The target is a glutaredoxin domain-containing protein from Rhodospirillales.

Target sequence: MLVELYARKDCVFCGKVRAWFARHQIPYIEHTVSGVDDFARMQERLPGARSIPQVVIDDHLIGGLDTLLRYEGPLLERLKGPTPPLDAAPAASPSS

Starting nanobody, numbered sequentially along the chain: EVQLVESGGGLVQAGGSLRLSCVASGIDLKNSGLAWYRQPPGNERDWVATILGQLPLYADSVKGRFTVSRDNAKNTLYLQMNSLEPEDTATYYCWDDETKIWGQGTLVTVSS

Every structure and outcome here is computed, and none rests on measured binding.

## Positions 55 and 97

The binder's Leu55, in CDR2, packs against target His60 and Arg78, while its Asp97, in CDR3, forms a salt bridge with target Arg70 and a hydrogen bond with Tyr71. With asparagine in place of Leu55 and glutamate in place of Asp97, is binding better or worse?

Much worse, by prediction, so the starting nanobody remains the working design. The variant finds no reliable pose. Lost hydrophobic packing or a longer acid could each be responsible.

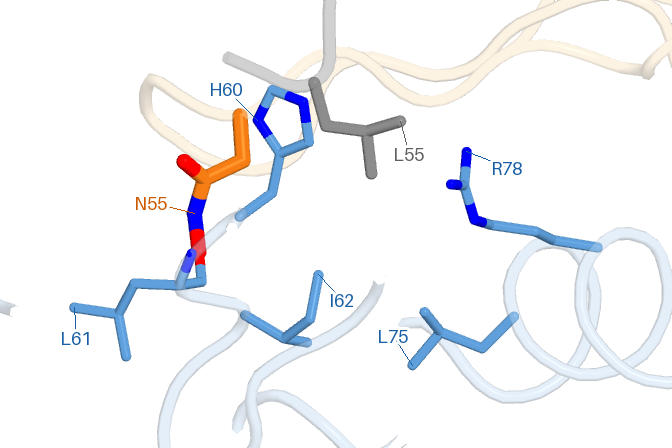
Asparagine in place of Leu55 near target His60 and Arg78, with the old side chain gray, the new one orange and target residues blue. Only one of the repeated predictions is pictured each time, with dashes for its possible hydrogen bonds; some don't hold up in repeat predictions, and the text doesn't count them.

## Valine at 55

Does valine alone in place of Leu55, the binder's contact with target His60 and Arg78, give a tighter hold?

Seemingly not; the predicted grip loosens, and the pose is uncertain. Valine is still hydrophobic, but may be too short in this arrangement of the loop.

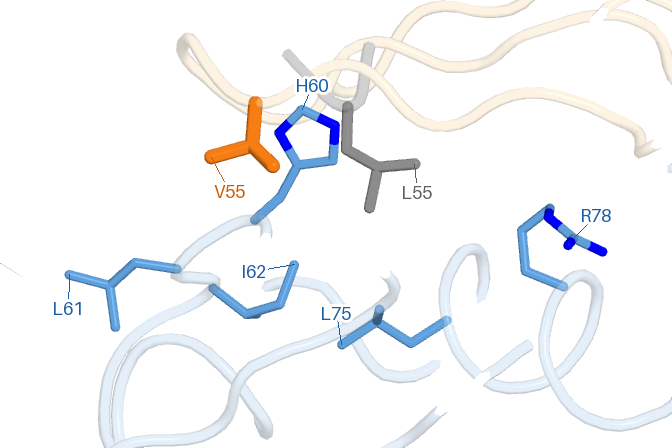
Valine in place of Leu55, near target His60 and Arg78.

## Proline at 57

The binder's Leu57, in CDR2, rests on Tyr71, Pro74 and Leu75 in a helical part of the target. Does proline in place of Leu57 weaken or strengthen binding?

It sharply weakens predicted binding, leaving no dependable pose. Proline probably covers this hydrophobic patch poorly, and it also constrains the backbone.

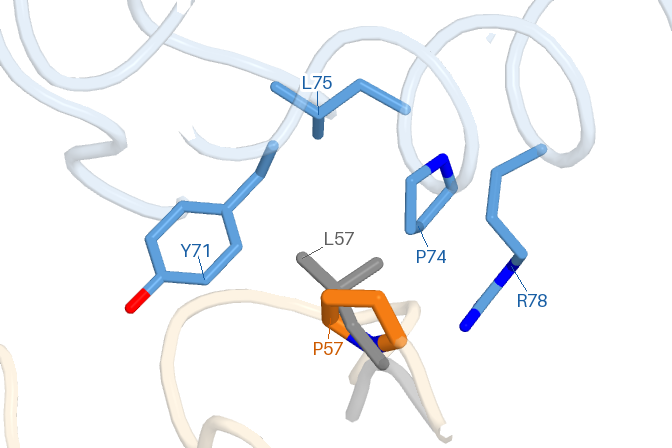
Proline in place of Leu57, overlaid on the working design's pose, near target Tyr71, Pro74 and Leu75.

## Threonine at 55

With threonine in place of Leu55, which lies against target His60 and Arg78, does the binder attach less or more avidly?

Far less avidly, the prediction says, and its placement is unclear. Threonine is shaped like valine yet fares worse, suggesting that a hydroxyl is unwelcome here.

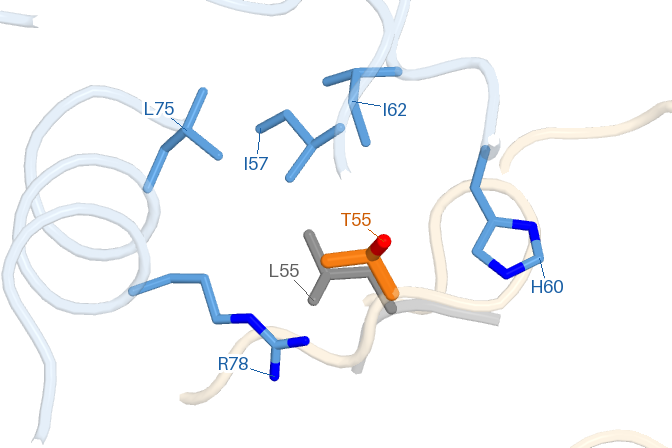
Threonine in place of Leu55, near target His60, Ile62 and Arg78.

## Four substitutions in CDR2

The binder's Thr50 packs on and hydrogen-bonds to target Tyr71, and its Leu52 touches Ile62, Thr67 and Tyr71. Its Gln54 grazes target His60, and its Leu57 covers Tyr71, Pro74 and Leu75. Would valine in place of Thr50, glutamine in place of Leu52, alanine in place of Gln54 and tryptophan in place of Leu57 improve the design?

No, they bring a large predicted setback and no credible pose. Making one leucine polar and the other bulky may spoil the packing, though no single substitution can be blamed.

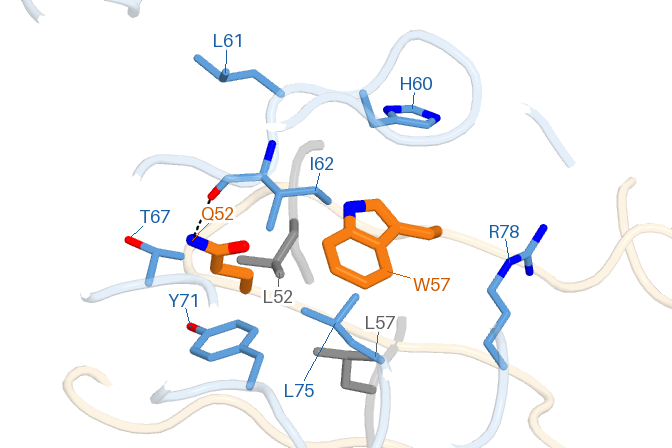
Glutamine in place of Leu52 and tryptophan in place of Leu57, near target Ile62, Tyr71 and Leu75.

## Isoleucine at 50

The binder's Thr50 both touches and hydrogen-bonds to target Tyr71. Is binding better or worse with isoleucine in place of Thr50?

Worse; predicted binding drops and the pose becomes doubtful. Isoleucine is larger than threonine and may crowd the tyrosine.

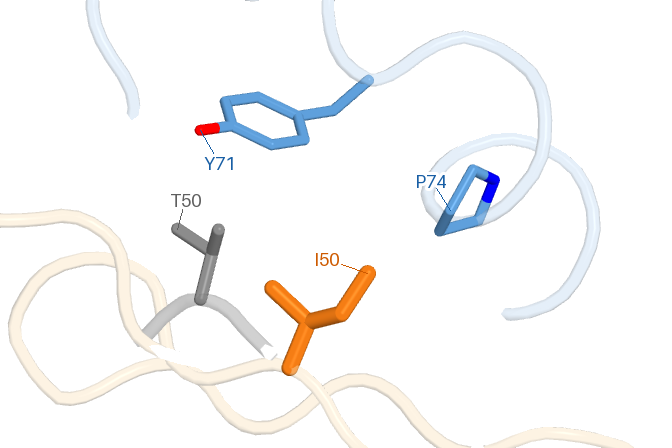
Isoleucine in place of Thr50, near target Tyr71 and Pro74.

## Positions 53 and 55

In CDR2, Gly53 brushes target Leu61, and Leu55 leans on target His60 and Arg78. Do asparagine in place of Gly53 and glutamine in place of Leu55 tighten the hold?

Apparently not; the modelled grip loosens greatly, with no settled pose. Polarity at 55 is again a suspect, but losing glycine's flexibility could also matter.

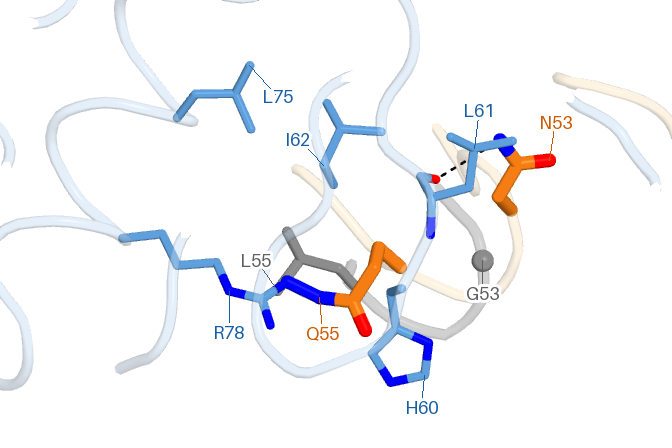
Glutamine in place of Leu55 and asparagine in place of Gly53, near target His60, Leu61 and Arg78.

## Tyrosine at 50

Does tyrosine in place of Thr50, the binder's hydrogen-bonding partner for target Tyr71, weaken or strengthen binding?

It weakens computed binding severely, and no trustworthy pose emerges. Tyrosine offers a hydroxyl too, but its ring is probably too large for the space.

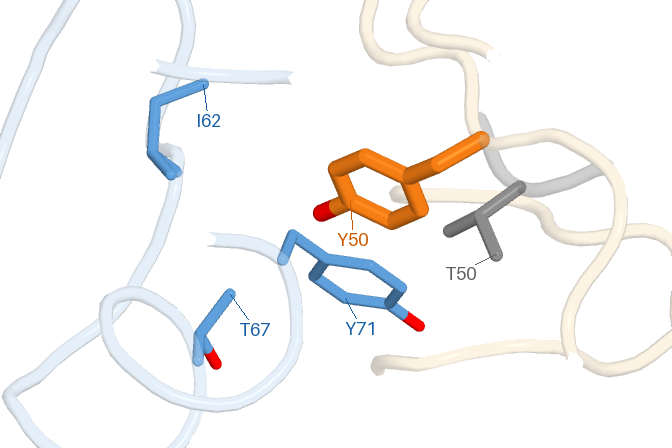
Tyrosine in place of Thr50, near target Ile62, Thr67 and Tyr71.

## Glycine at 55

With glycine in place of Leu55, whose side chain meets target His60 and Arg78, is the binder less or more avid?

Less avid, by prediction, and its pose is unresolved. Removing the side chain presumably sacrifices packing, yet costs less than threonine does, consistent with a site that dislikes polar groups.

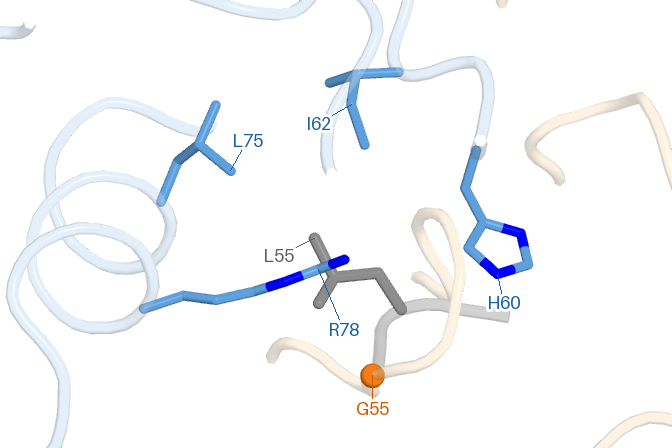
Glycine in place of Leu55, near target His60 and Arg78.

## Valine at 50

Would valine alone in place of Thr50, which packs and hydrogen-bonds against target Tyr71, improve the design?

No, it is a lateral change in the prediction, and the working design stays. Val50 still packs on target Tyr71, without the hydrogen bond. Elsewhere, the binder's Asn31 loses target Gly48 and its Leu55 loses His60. Small size seems to matter more at 50 than the hydroxyl.

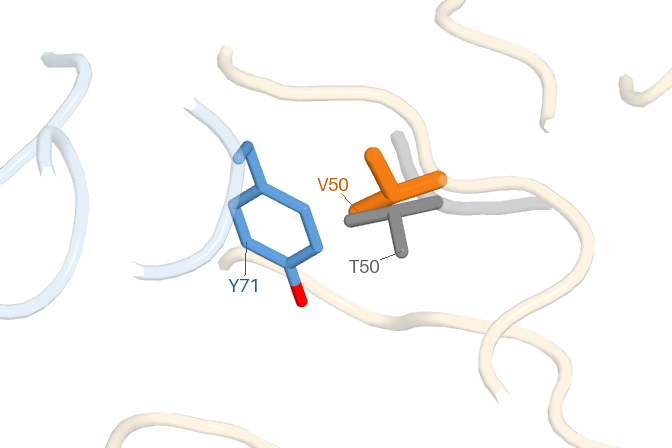
Valine in place of Thr50, beside target Tyr71.

## Positions 31, 50, 55 and 56

Asn31, in CDR1, touches target Pro47 and Gly48. The binder's Thr50 meets target Tyr71, its Leu55 meets His60 and Arg78, and its Pro56 backbone hydrogen-bonds to Arg78. Is binding better or worse with tyrosine in place of Asn31, alanine in place of Thr50, valine in place of Leu55 and aspartate in place of Pro56?

Better; predicted binding improves, and this variant becomes the working design. The pose shifts. Tyr31 keeps the same partners, Ala50 packs on target Tyr71, and Val55 packs on target Arg78. Asp56 retains the backbone bond and adds a salt bridge to that arginine, which the binder's Leu57 now also touches.

The new charge pairing may help, though it is not tested separately. Valine at 55 is unfavorable alone, so its effect seems to depend on its surroundings.

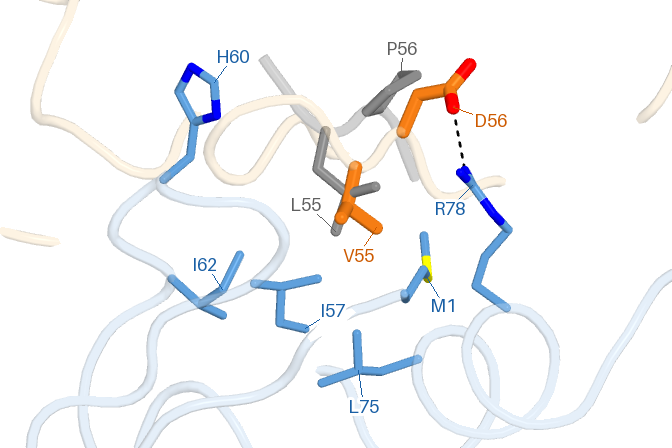
Valine in place of Leu55 and aspartate in place of Pro56, near target His60 and Arg78.

## Positions 54 and 57

The binder's Gln54 now packs on target His60, and its Leu57 on Tyr71, Pro74, Leu75 and Arg78. Do asparagine in place of Gln54 and phenylalanine in place of Leu57 give a tighter hold?

Seemingly not; the predicted grip is far looser and the pose unreliable. The patch may fit leucine better than an aromatic ring, although the shorter residue at 54 could contribute.

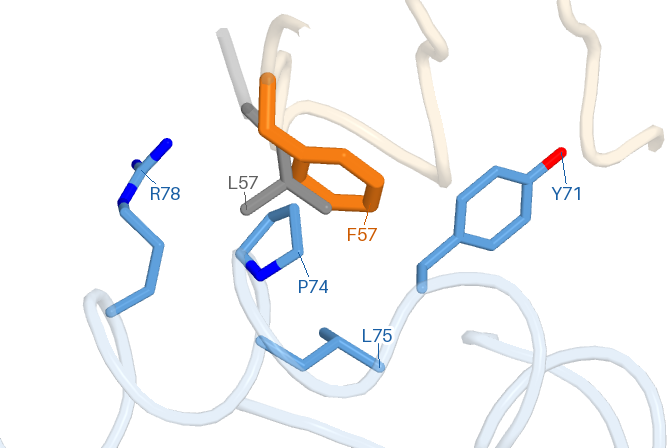
Phenylalanine in place of Leu57, near target Tyr71, Pro74, Leu75 and Arg78.

## Positions 55 and 98

The binder's Val55 sits against target Arg78, while Glu98, in CDR3, only skims target Gly48 and Arg50. Do proline in place of Val55 and leucine in place of Glu98 weaken or strengthen binding?

They weaken predicted binding greatly, with no convincing pose. Proline may distort CDR2, and leucine removes a negative charge near an arginine; the effects cannot be separated.

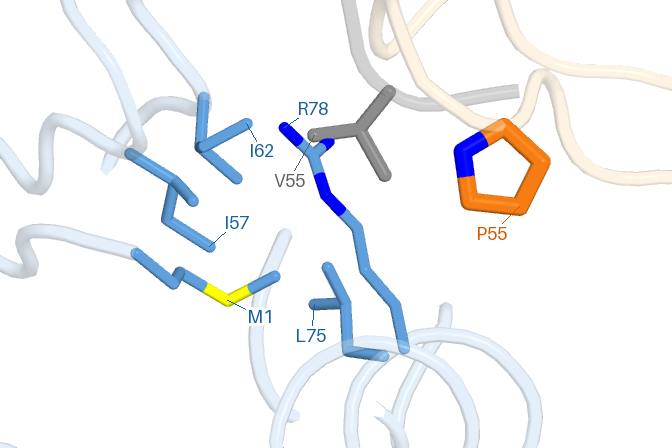
Proline in place of Val55, near target Met1, Ile57 and Arg78.

## Asparagine at 33

Gly33, in CDR1, has no lasting contact with the target. With asparagine in place of Gly33, is the binder less or more avid?

More avid, the prediction says, and the substitution joins the working design. Asn33 hydrogen-bonds to target His60 and the backbone of Ile62. As the pose shifts, the binder's Gly53 gains a backbone bond to His60, its Tyr31 leaves target Pro47 and Gly48, and its Leu52 leaves Thr67. An amide can both donate and accept hydrogen bonds, which probably suits this target strand.

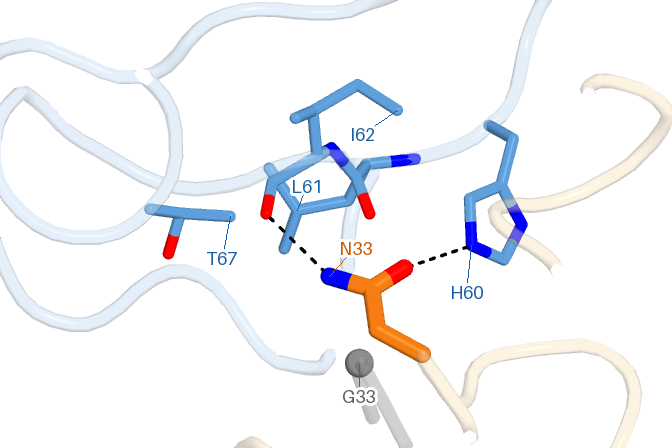
Asparagine in place of Gly33, near target His60, Leu61 and Ile62.

## Positions 31, 53, 56 and 98

The binder's Tyr31 grazes target His60, and its Gly53 backbone bonds to that histidine. Its Asp56 holds target Arg78 by a backbone bond and a salt bridge, and its Glu98 skims Gly48 and Arg50. Would phenylalanine in place of Tyr31, asparagine in place of Gly53, leucine in place of Asp56 and aspartate in place of Glu98 improve the design?

No, the predicted setback is large. Phe31 packs on target Pro47 and Asn53 on target His60, but Leu56 and Asp98 make no steady contact. The binder's Gly53 and Asn33 bonds to His60 vanish, as does its Leu57 contact with Arg78. These losses and the missing salt bridge probably outweigh new contacts from binder Gln54, Val55 and Asp97.

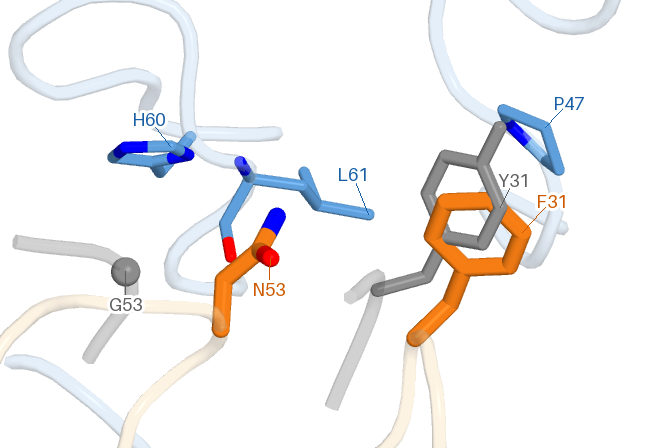
Phenylalanine in place of Tyr31 and asparagine in place of Gly53, near target Pro47, His60 and Leu61.

## Tryptophan at 32

Ser32, in CDR1, makes only slight contact with target His60. Is binding better or worse with tryptophan in place of Ser32?

Worse; computed binding falls. Trp32 also just grazes the histidine, so the contacts do not explain the drop.

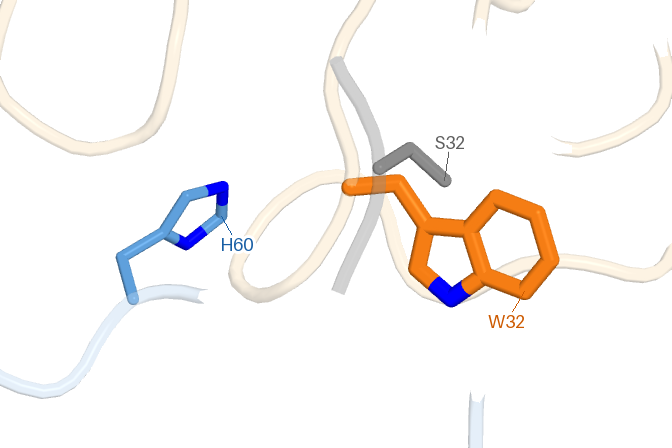
Tryptophan in place of Ser32, beside target His60.

## Positions 33 and 52

The binder's Asn33 hydrogen-bonds to target His60 and Ile62, and its Leu52 packs on Ile62 and Tyr71. Do valine in place of Asn33 and serine in place of Leu52 tighten the hold?

Apparently not; the modelled grip slackens drastically and the pose is uncertain. Valine lacks the amide and serine lacks the hydrophobic bulk, and either loss could matter.

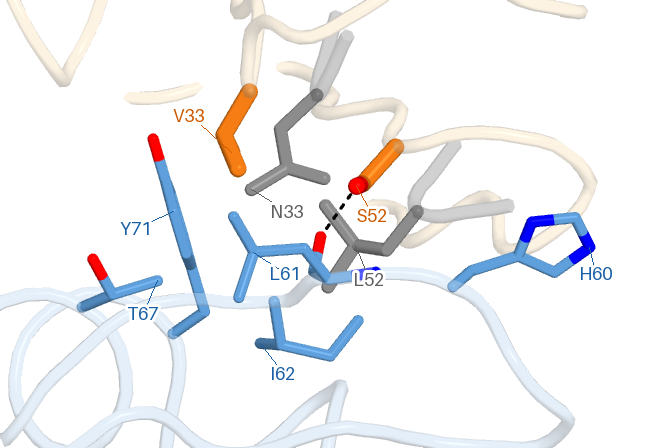
Valine in place of Asn33 and serine in place of Leu52, near target His60, Ile62 and Tyr71.

## Positions 54 and 97

The binder's Gln54 now only brushes target Arg78, and its Asp97 forms a salt bridge with Arg70. Do proline in place of Gln54 and glutamine in place of Asp97 weaken or strengthen binding?

They strengthen predicted binding greatly, and both enter the working design. Pro54 packs on target Asp58 and His60, and its backbone bonds to Arg78. Gln97 hydrogen-bonds to target Thr67, Arg70 and the Ile62 backbone. The binder's Asn33 adds a bond to the target's Leu61 backbone and packs on Ile62, its Val55 reaches Met1, and its Lys100 no longer lies near the like-charged Arg70.

Proline may steady the loop while glutamine trades one salt bridge for several hydrogen bonds, but neither can be credited alone.

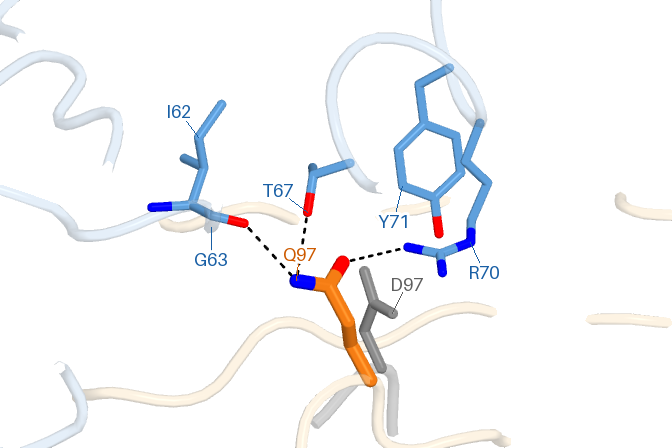
Glutamine in place of Asp97, near target Ile62, Thr67 and Arg70.

## Positions 52 and 56

The binder's Leu52 packs on target Ile62 and Tyr71, and its Asp56 pairs with Arg78. With tyrosine in place of both Leu52 and Asp56, is the binder less or more avid?

Far less avid, by prediction, with no dependable pose, so neither is kept. One ring may crowd the hydrophobic site, while the other gives up the salt bridge.

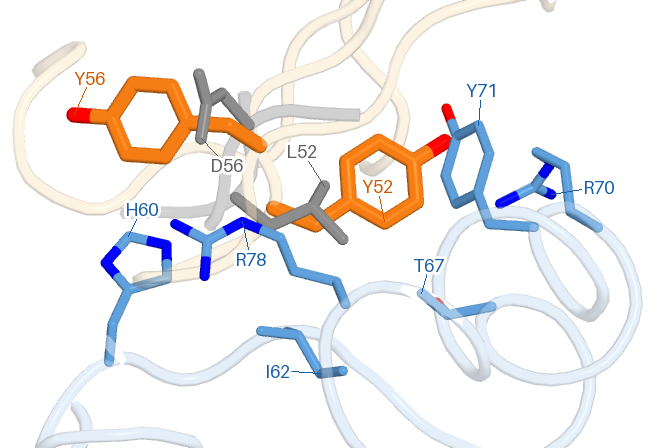
Tyrosine in place of Leu52 and Asp56, overlaid on the working design's pose, near target Ile62, Tyr71 and Arg78.

## The resulting design

The best design carries Tyr31, Asn33, Ala50, Pro54, Val55, Asp56 and Gln97. It is predicted to bind far better than the starting nanobody, with a confidently modelled interface.

Final sequence: EVQLVESGGGLVQAGGSLRLSCVASGIDLKYSNLAWYRQPPGNERDWVAAILGPVDLYADSVKGRFTVSRDNAKNTLYLQMNSLEPEDTATYYCWDQETKIWGQGTLVTVSS

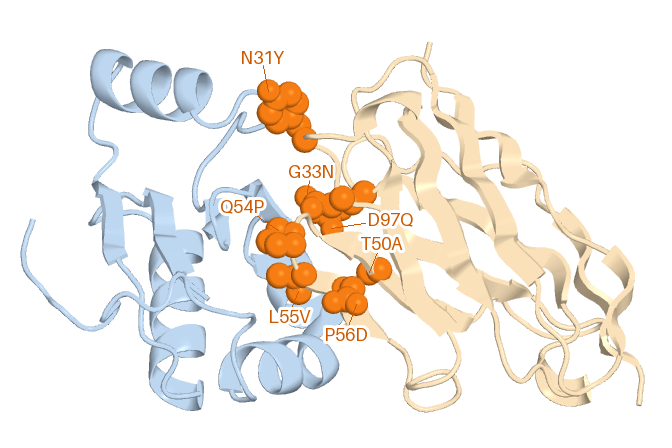
The whole final complex, with the target pale blue, the binder pale orange and side chains that differ from the start as orange spheres.

## What does this target want from a binder?

The predictions favor close hydrophobic packing around target Ile62, Tyr71, Pro74 and Leu75, supplied by the binder's Trp47, Leu52, Leu57 and a small residue at 50. At 55 they favor an aliphatic side chain, here valine against target Met1, Ile57 and Arg78.

Along the target strand from His60 to Ile62, they favor hydrogen bonds from the amides of binder Asn33 and Gln97 and the backbones of Ser32 and Gly53, with Pro54 packing alongside. Complementary charges complete the interface: binder Asp56 with target Arg78, binder Glu98 with target Arg50, and binder Lys63 with target Glu77.

They disfavor large residues at binder position 50, tryptophan at 32, threonine or glycine at 55, and proline at 57. Replacing Leu52, putting an aromatic ring at 57 or removing the acid at 56 also looks risky, though that evidence comes only from combined substitutions.